The target was the phage minor tail protein from Treponema, possibly a single domain of it: MITFPFPITKLYGVQTGYVDNAVKQQYDSGRVVAWQKNTVVKRKYAVSCSVTRAQAQIFDEWYTKTLGGNGQPFSAPNLEGSAVQTVYRMDSPPTIEGQAYKTISMEWIEV

The starting binder was a nanobody, numbered sequentially along its chain: EVQLVESGGGVVQPGGSLRLSCVASRITSPPRLMAWYRQTPGNQRDWLATILLNGVAAYADSVKGRFTVSRDNAKNTVYLQMNSLRPEDTALYYCRDYTHDYWGQGTLVTVSS

All structures and binding effects described here were computed, not observed in an experiment.

Round 1 tried R32D in CDR1, where the binder's arginine formed a salt bridge with target E61 and lay near the like charge of target K65. Bearing this substitution, the binder was predicted to bind less strongly than the starting design, which remained the incumbent. No reliable pose emerged, but aspartate probably replaced attraction to E61 with repulsion.

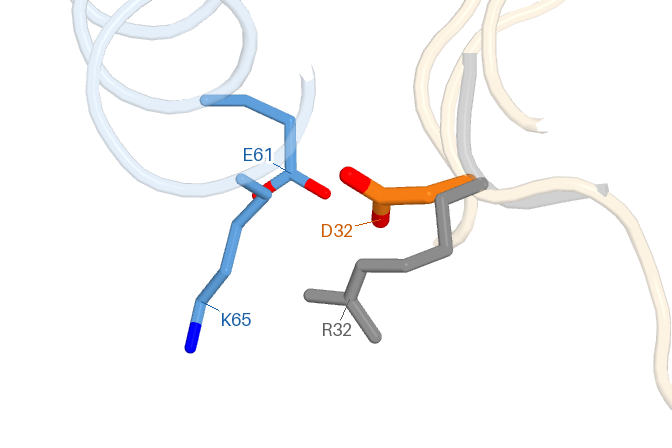
R32D, overlaid on the earlier pose beside E61 and K65, with the old side chain gray, the new one orange and target residues blue. In every panel, a dashed line is a polar contact in that particular model; the text counts only contacts that most of the models share.

Round 2 combined R32Y+A57S, changing the same arginine and a CDR2 alanine that grazed target A54 and I58. On this prediction, the pair would make binding weaker, and it was dropped. The variant could not be placed with confidence. Losing the charge that paired with E61 was a plausible cause, though the two effects were not separated.

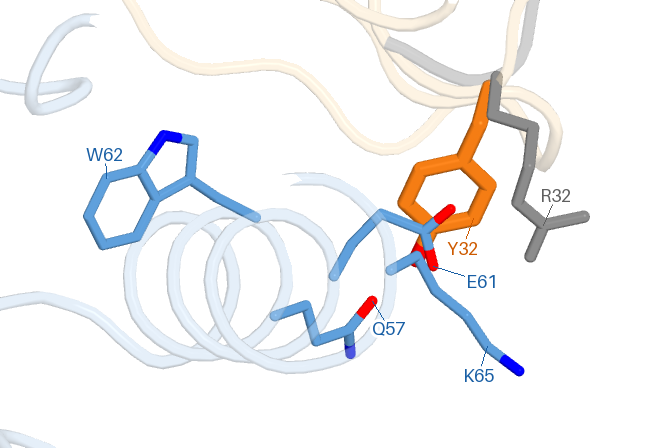
R32Y, overlaid on the earlier pose near target Q57, E61, W62 and K65.

Round 3 tested T50V in CDR2, where threonine rested against I58 on a target helix. Compared with the incumbent, the substitution produced roughly equivalent predicted binding and was not kept. Its pose was uncertain. Valine is about the size of threonine, so exchanging a hydroxyl for a methyl group may have added little reach.

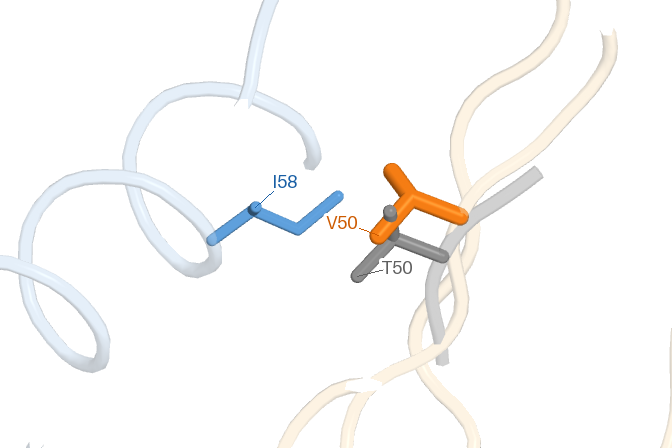
T50V beside target I58.

Round 4 paired R32S+D101L. Besides the arginine that bridged to E61, this changed a CDR3 aspartate that lay against target M1 and hydrogen-bonded to its backbone. Relative to the incumbent, the pair seemed in the model to disfavor complex formation and was set aside. With no dependable pose, the cost could have come from either position, although serine could not have preserved the salt bridge.

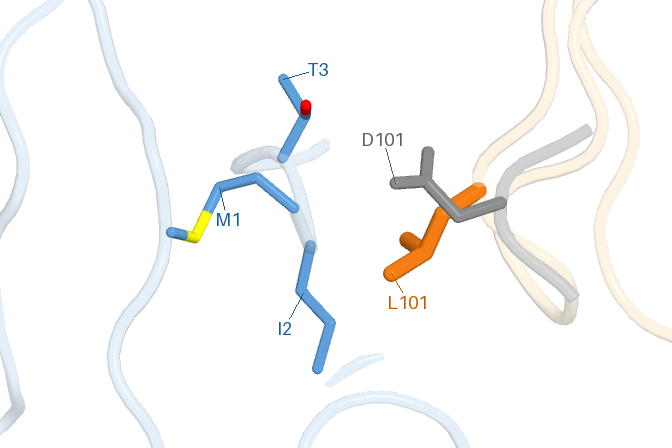
D101L near target M1, I2 and T3.

Round 5 returned to the threonine beside target I58 with T50I. Bearing this substitution, the binder was predicted to bind more strongly, and it became the incumbent. Isoleucine touched both I58 and P5, in the target's N-terminal loop, while binder V56 also settled against I58. One carbon larger than valine, it probably filled the nonpolar space between loop and helix more completely.

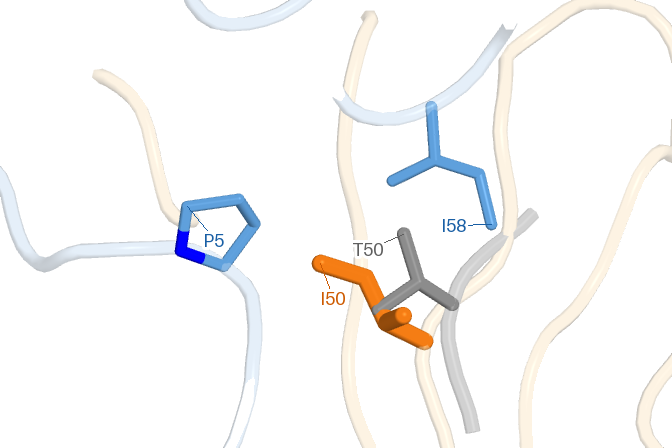
T50I with target P5 and I58.

Round 6 tried T99S in CDR3, where threonine only brushed target T66. On this prediction, binding would be about the same, so the incumbent stood. Serine brushed T66 too, suggesting that the missing methyl group had contributed little. Binder I50 lost its contact with P5 in this model without an evident penalty, a caution against leaning too hard on any single modelled contact.

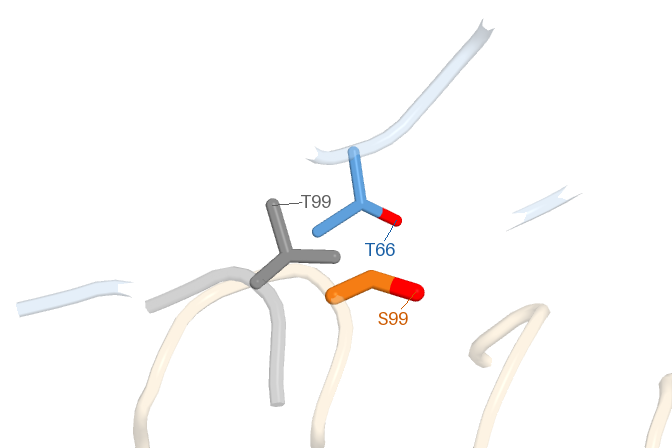
T99S next to target T66.

Round 7 made the substitution N54K in CDR2, where asparagine hydrogen-bonded to target Q57. Compared with the incumbent, it produced looser predicted binding and was rejected. Lysine hardly reached Q57, and the hydrogen bond was gone. A short amide apparently suited this glutamine better than a long, flexible, charged side chain did.

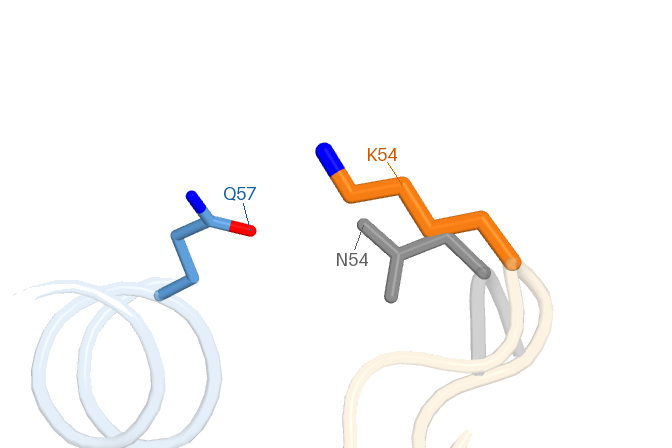
N54K near target Q57.

Round 8 combined I50T+T99S, reversing the isoleucine that touched target P5 and I58 and trimming the threonine near T66. Relative to the incumbent, the pair seemed in the calculation to disfavor complex formation and was discarded. T50 touched only I58, binder V56 lost its own contact with I58, and S99 skimmed target I2 and T66. Since T99S alone had been neutral, the loss pointed to position 50.

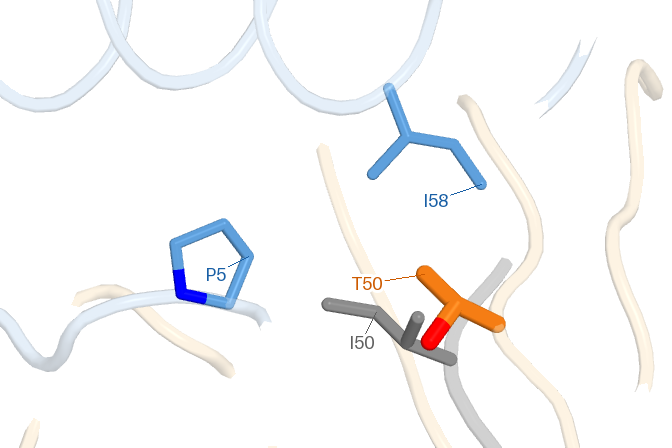
I50T with target P5 and I58.

Round 9 tested A58L in CDR2, where the binder's alanine sat against target Q55. Bearing this substitution, the binder was predicted to bind far more strongly, and it took over as the incumbent. Leucine kept Q55 and extended to target F6 and K10, probably burying the aromatic ring and the hydrocarbon part of the lysine, which alanine had been too short to reach. Elsewhere, binder R32 and L33 closed against E61, and R96 gained a hydrogen bond to the backbone of target M1.

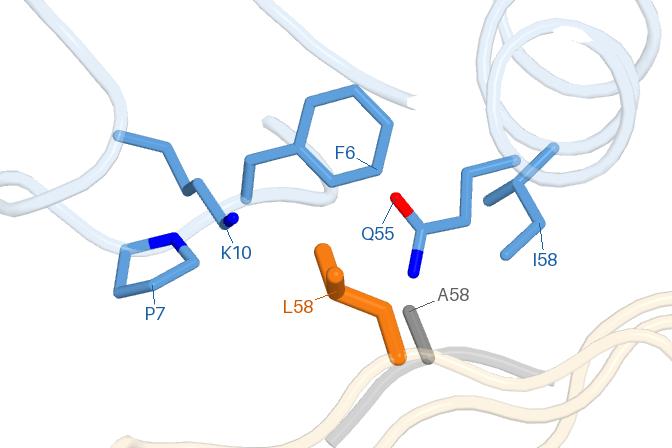
A58L among target F6, P7, K10, Q55 and I58.

Round 10 introduced L52N+L58E in CDR2. The first leucine lay across target Q57, I58 and E61, and the second against F6, K10 and Q55. On this prediction, the pair would make binding much weaker, and both leucines stayed. No trustworthy pose was found. Polar replacements probably gave up nonpolar burial that any pairing of glutamate with K10 could not repay, but each substitution's share was unknown.

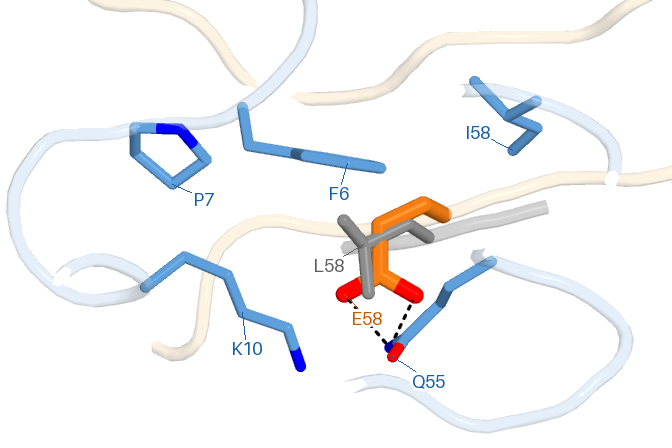
L58E among target F6, P7, K10, Q55 and I58.

Round 11 tried L33I in CDR1, where leucine leaned on target E61 and W62. Compared with the incumbent, it produced looser binding in the model and was not adopted. Isoleucine touched the same residues, and binder R96 even added packing against target T3, so the contacts did not explain the loss. Branching nearer the backbone may have made a poorer fit.

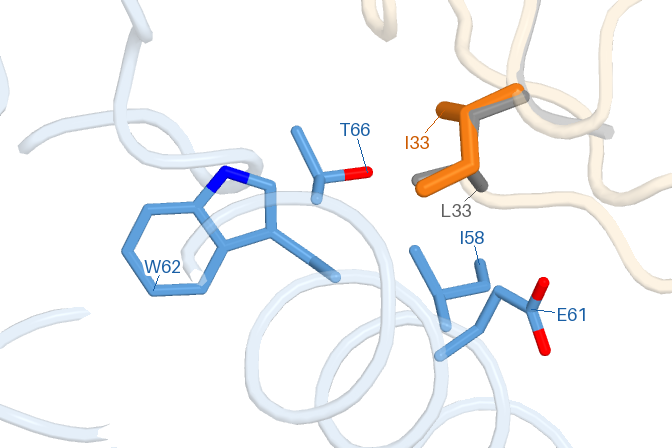
L33I near target I58, E61, W62 and T66.

Round 12 repeated R32D on the current incumbent, whose arginine both rested on target E61 and formed a salt bridge with it, still close to K65. Relative to that design, the substitution was predicted to disfavor complex formation strongly and was dropped. Again the pose was unresolved. The improvements in CDR2 apparently could not offset an acid facing E61, even with K65 nearby as a possible partner.

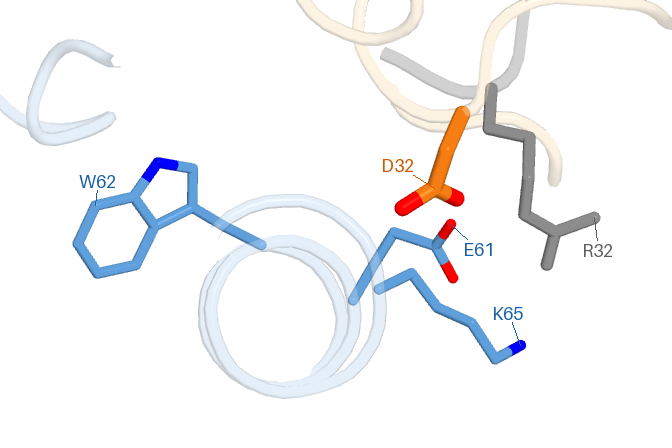
R32D, overlaid on the earlier pose near target E61, W62 and K65.

Round 13 tested I50Y at the isoleucine between target P5 and I58. Bearing this substitution, the binder was expected to bind far less strongly, and the incumbent was retained. Tyrosine kept both contacts and hydrogen-bonded to the P5 backbone, while binder R32 and V56 gained contacts with K65 and Q57, respectively. However, binder L33 parted from W62, W47 parted from P7, and N54 lost its hydrogen bond to Q57. The bulky ring probably pushed the surrounding interface out of register.

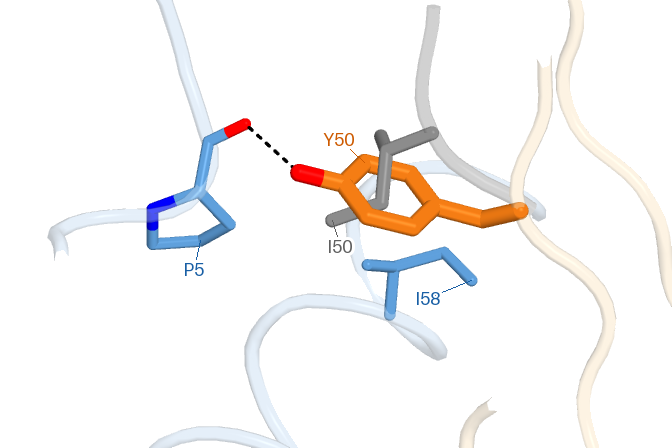
I50Y with target P5 and I58.

Round 14 made the substitution R96Y in CDR3, where arginine hydrogen-bonded to target T3 and the backbone of M1. On this prediction, binding would be essentially no different, so arginine stayed. Tyrosine only grazed target M1, I2 and T3. Binder W47 gained a hydrogen bond to the P5 backbone and D101 met I2, while L33 lost E61. Either gains and losses balanced, or the arginine's hydrogen bonds had been worth little.

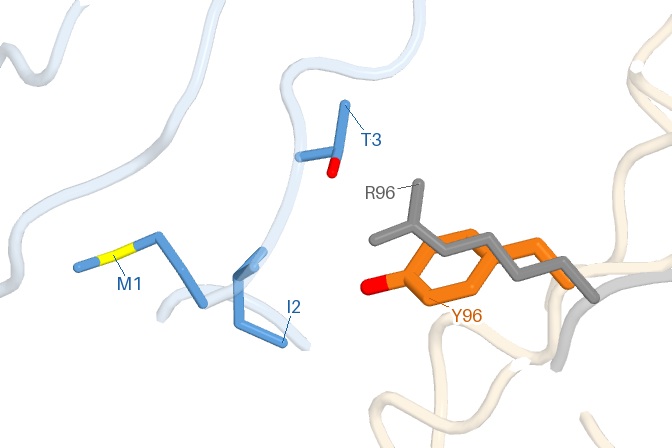
R96Y beside target M1, I2 and T3.

Round 15 paired R32A+L58P, replacing the arginine at target E61 and the leucine against F6, K10 and Q55. Compared with the incumbent, the pair produced much looser predicted binding and was rejected. There was no credible pose to inspect. Alanine could not form the salt bridge, and proline lacked leucine's reach and may have distorted the backbone, so either could have been responsible.

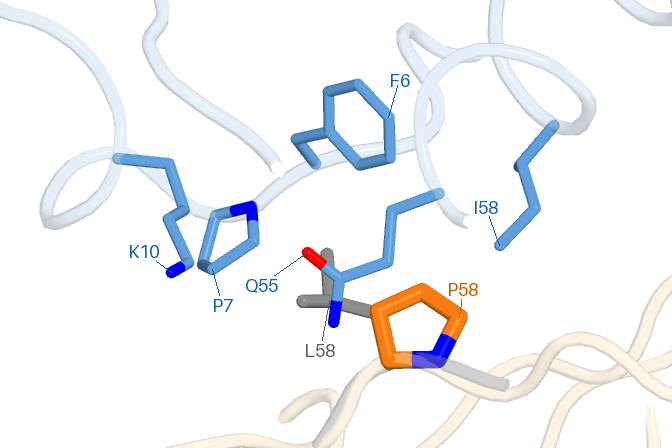
L58P, overlaid on the earlier pose among target F6, P7, K10, Q55 and I58.

Round 16 tried V56S in CDR2, where valine nestled against target A54, Q55 and I58. Relative to the incumbent, it seemed in the model to disfavor complex formation heavily and was not carried forward. Serine still touched A54 and I58 and added a hydrogen bond to Q57, but lost Q55. The new polar contact probably could not replace valine's nonpolar cover over this part of the helix.

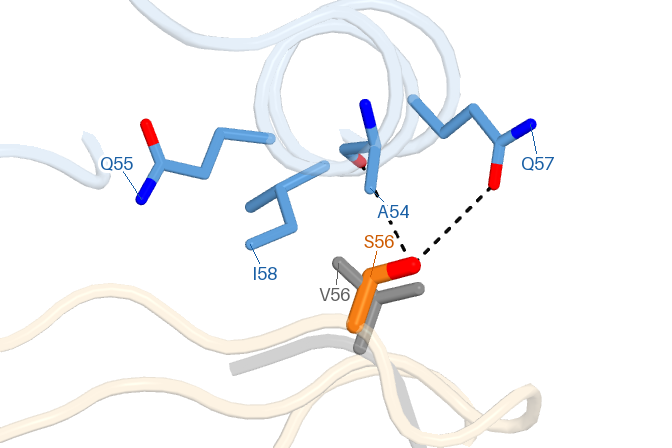
V56S beside target A54, Q55, Q57 and I58.

Round 17 tested I50M, again at the isoleucine touching target P5 and I58. Bearing this substitution, the binder was predicted to bind far less strongly, and isoleucine was kept. The model gave no firm pose. Taken with the other variants here, the result suggested that shape mattered as well as hydrophobicity: threonine and valine seemed too small, tyrosine too bulky, and unbranched methionine too long or flexible.

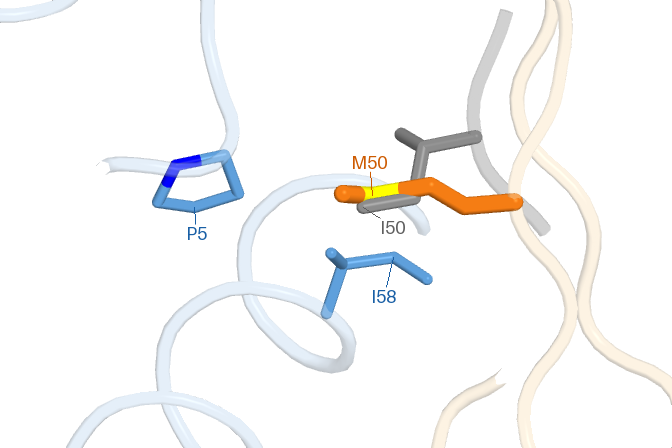
I50M with target P5 and I58.

Round 18 combined A57S+D101M. The CDR2 alanine lightly touched target Q55 and I58, while the CDR3 aspartate lay against M1 and hydrogen-bonded to its backbone. On this prediction, the pair would make binding stronger, and it became the incumbent. S57 made a backbone hydrogen bond with Q55, and M101 lay against target I2 and T3. Binder W47 gained a hydrogen bond to the P5 backbone and Y98 a backbone hydrogen bond with T66, while L52 lost I58. Methionine may have suited the nonpolar I2, and serine may have adjusted CDR2, but neither was tested alone.

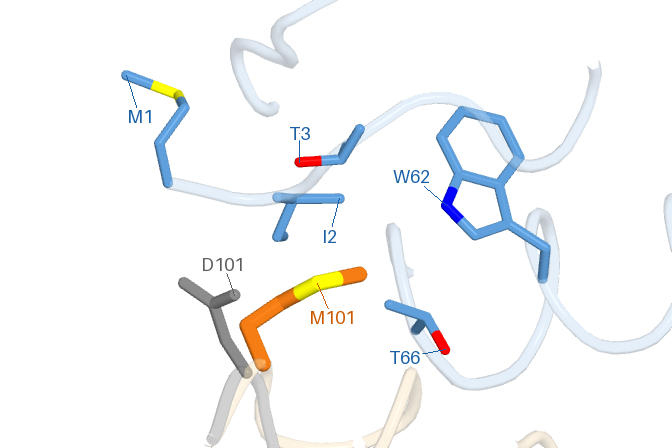
D101M near target M1, I2, T3, W62 and T66.

That incumbent was the best design overall. It carried T50I+A57S+A58L+D101M, had a confidently modelled interface, and was predicted to bind far more strongly than the starting nanobody.

Its sequence was: EVQLVESGGGVVQPGGSLRLSCVASRITSPPRLMAWYRQTPGNQRDWLAIILLNGVSLYADSVKGRFTVSRDNAKNTVYLQMNSLRPEDTALYYCRDYTHMYWGQGTLVTVSS

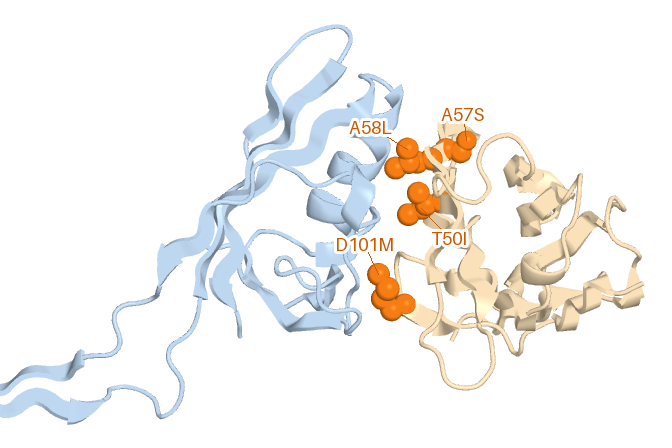
The whole final complex, with the target pale blue, the binder pale orange and the side chains that differ from the start as orange spheres.

The predictions favored a binder that joined the target's N-terminal loop to the helical surface from A54 to T66, chiefly through well-fitted nonpolar side chains in CDR2. They favored leucine at binder position 58 to reach F6, K10 and Q55, isoleucine at 50 between P5 and I58, and valine at 56 against the helix. Around these, they preferred arginine at 32 opposite E61, leucine at 33 against W62, and asparagine at 54 to hydrogen-bond with Q57. Serine at 57 and methionine at 101 were supported only as a pair, and leucine at 52 was never varied alone. Positions 96 and 99 tolerated the replacements tried, while binder W47 and Y98 lay along the N-terminal loop but went untested.

The predictions argued against an acid facing E61, a long or bulky side chain at 50, isoleucine at 33 and lysine at 54. They also argued against giving up nonpolar fit in CDR2 for a hydrogen bond, since both I50Y and V56S gained one and still fared far worse.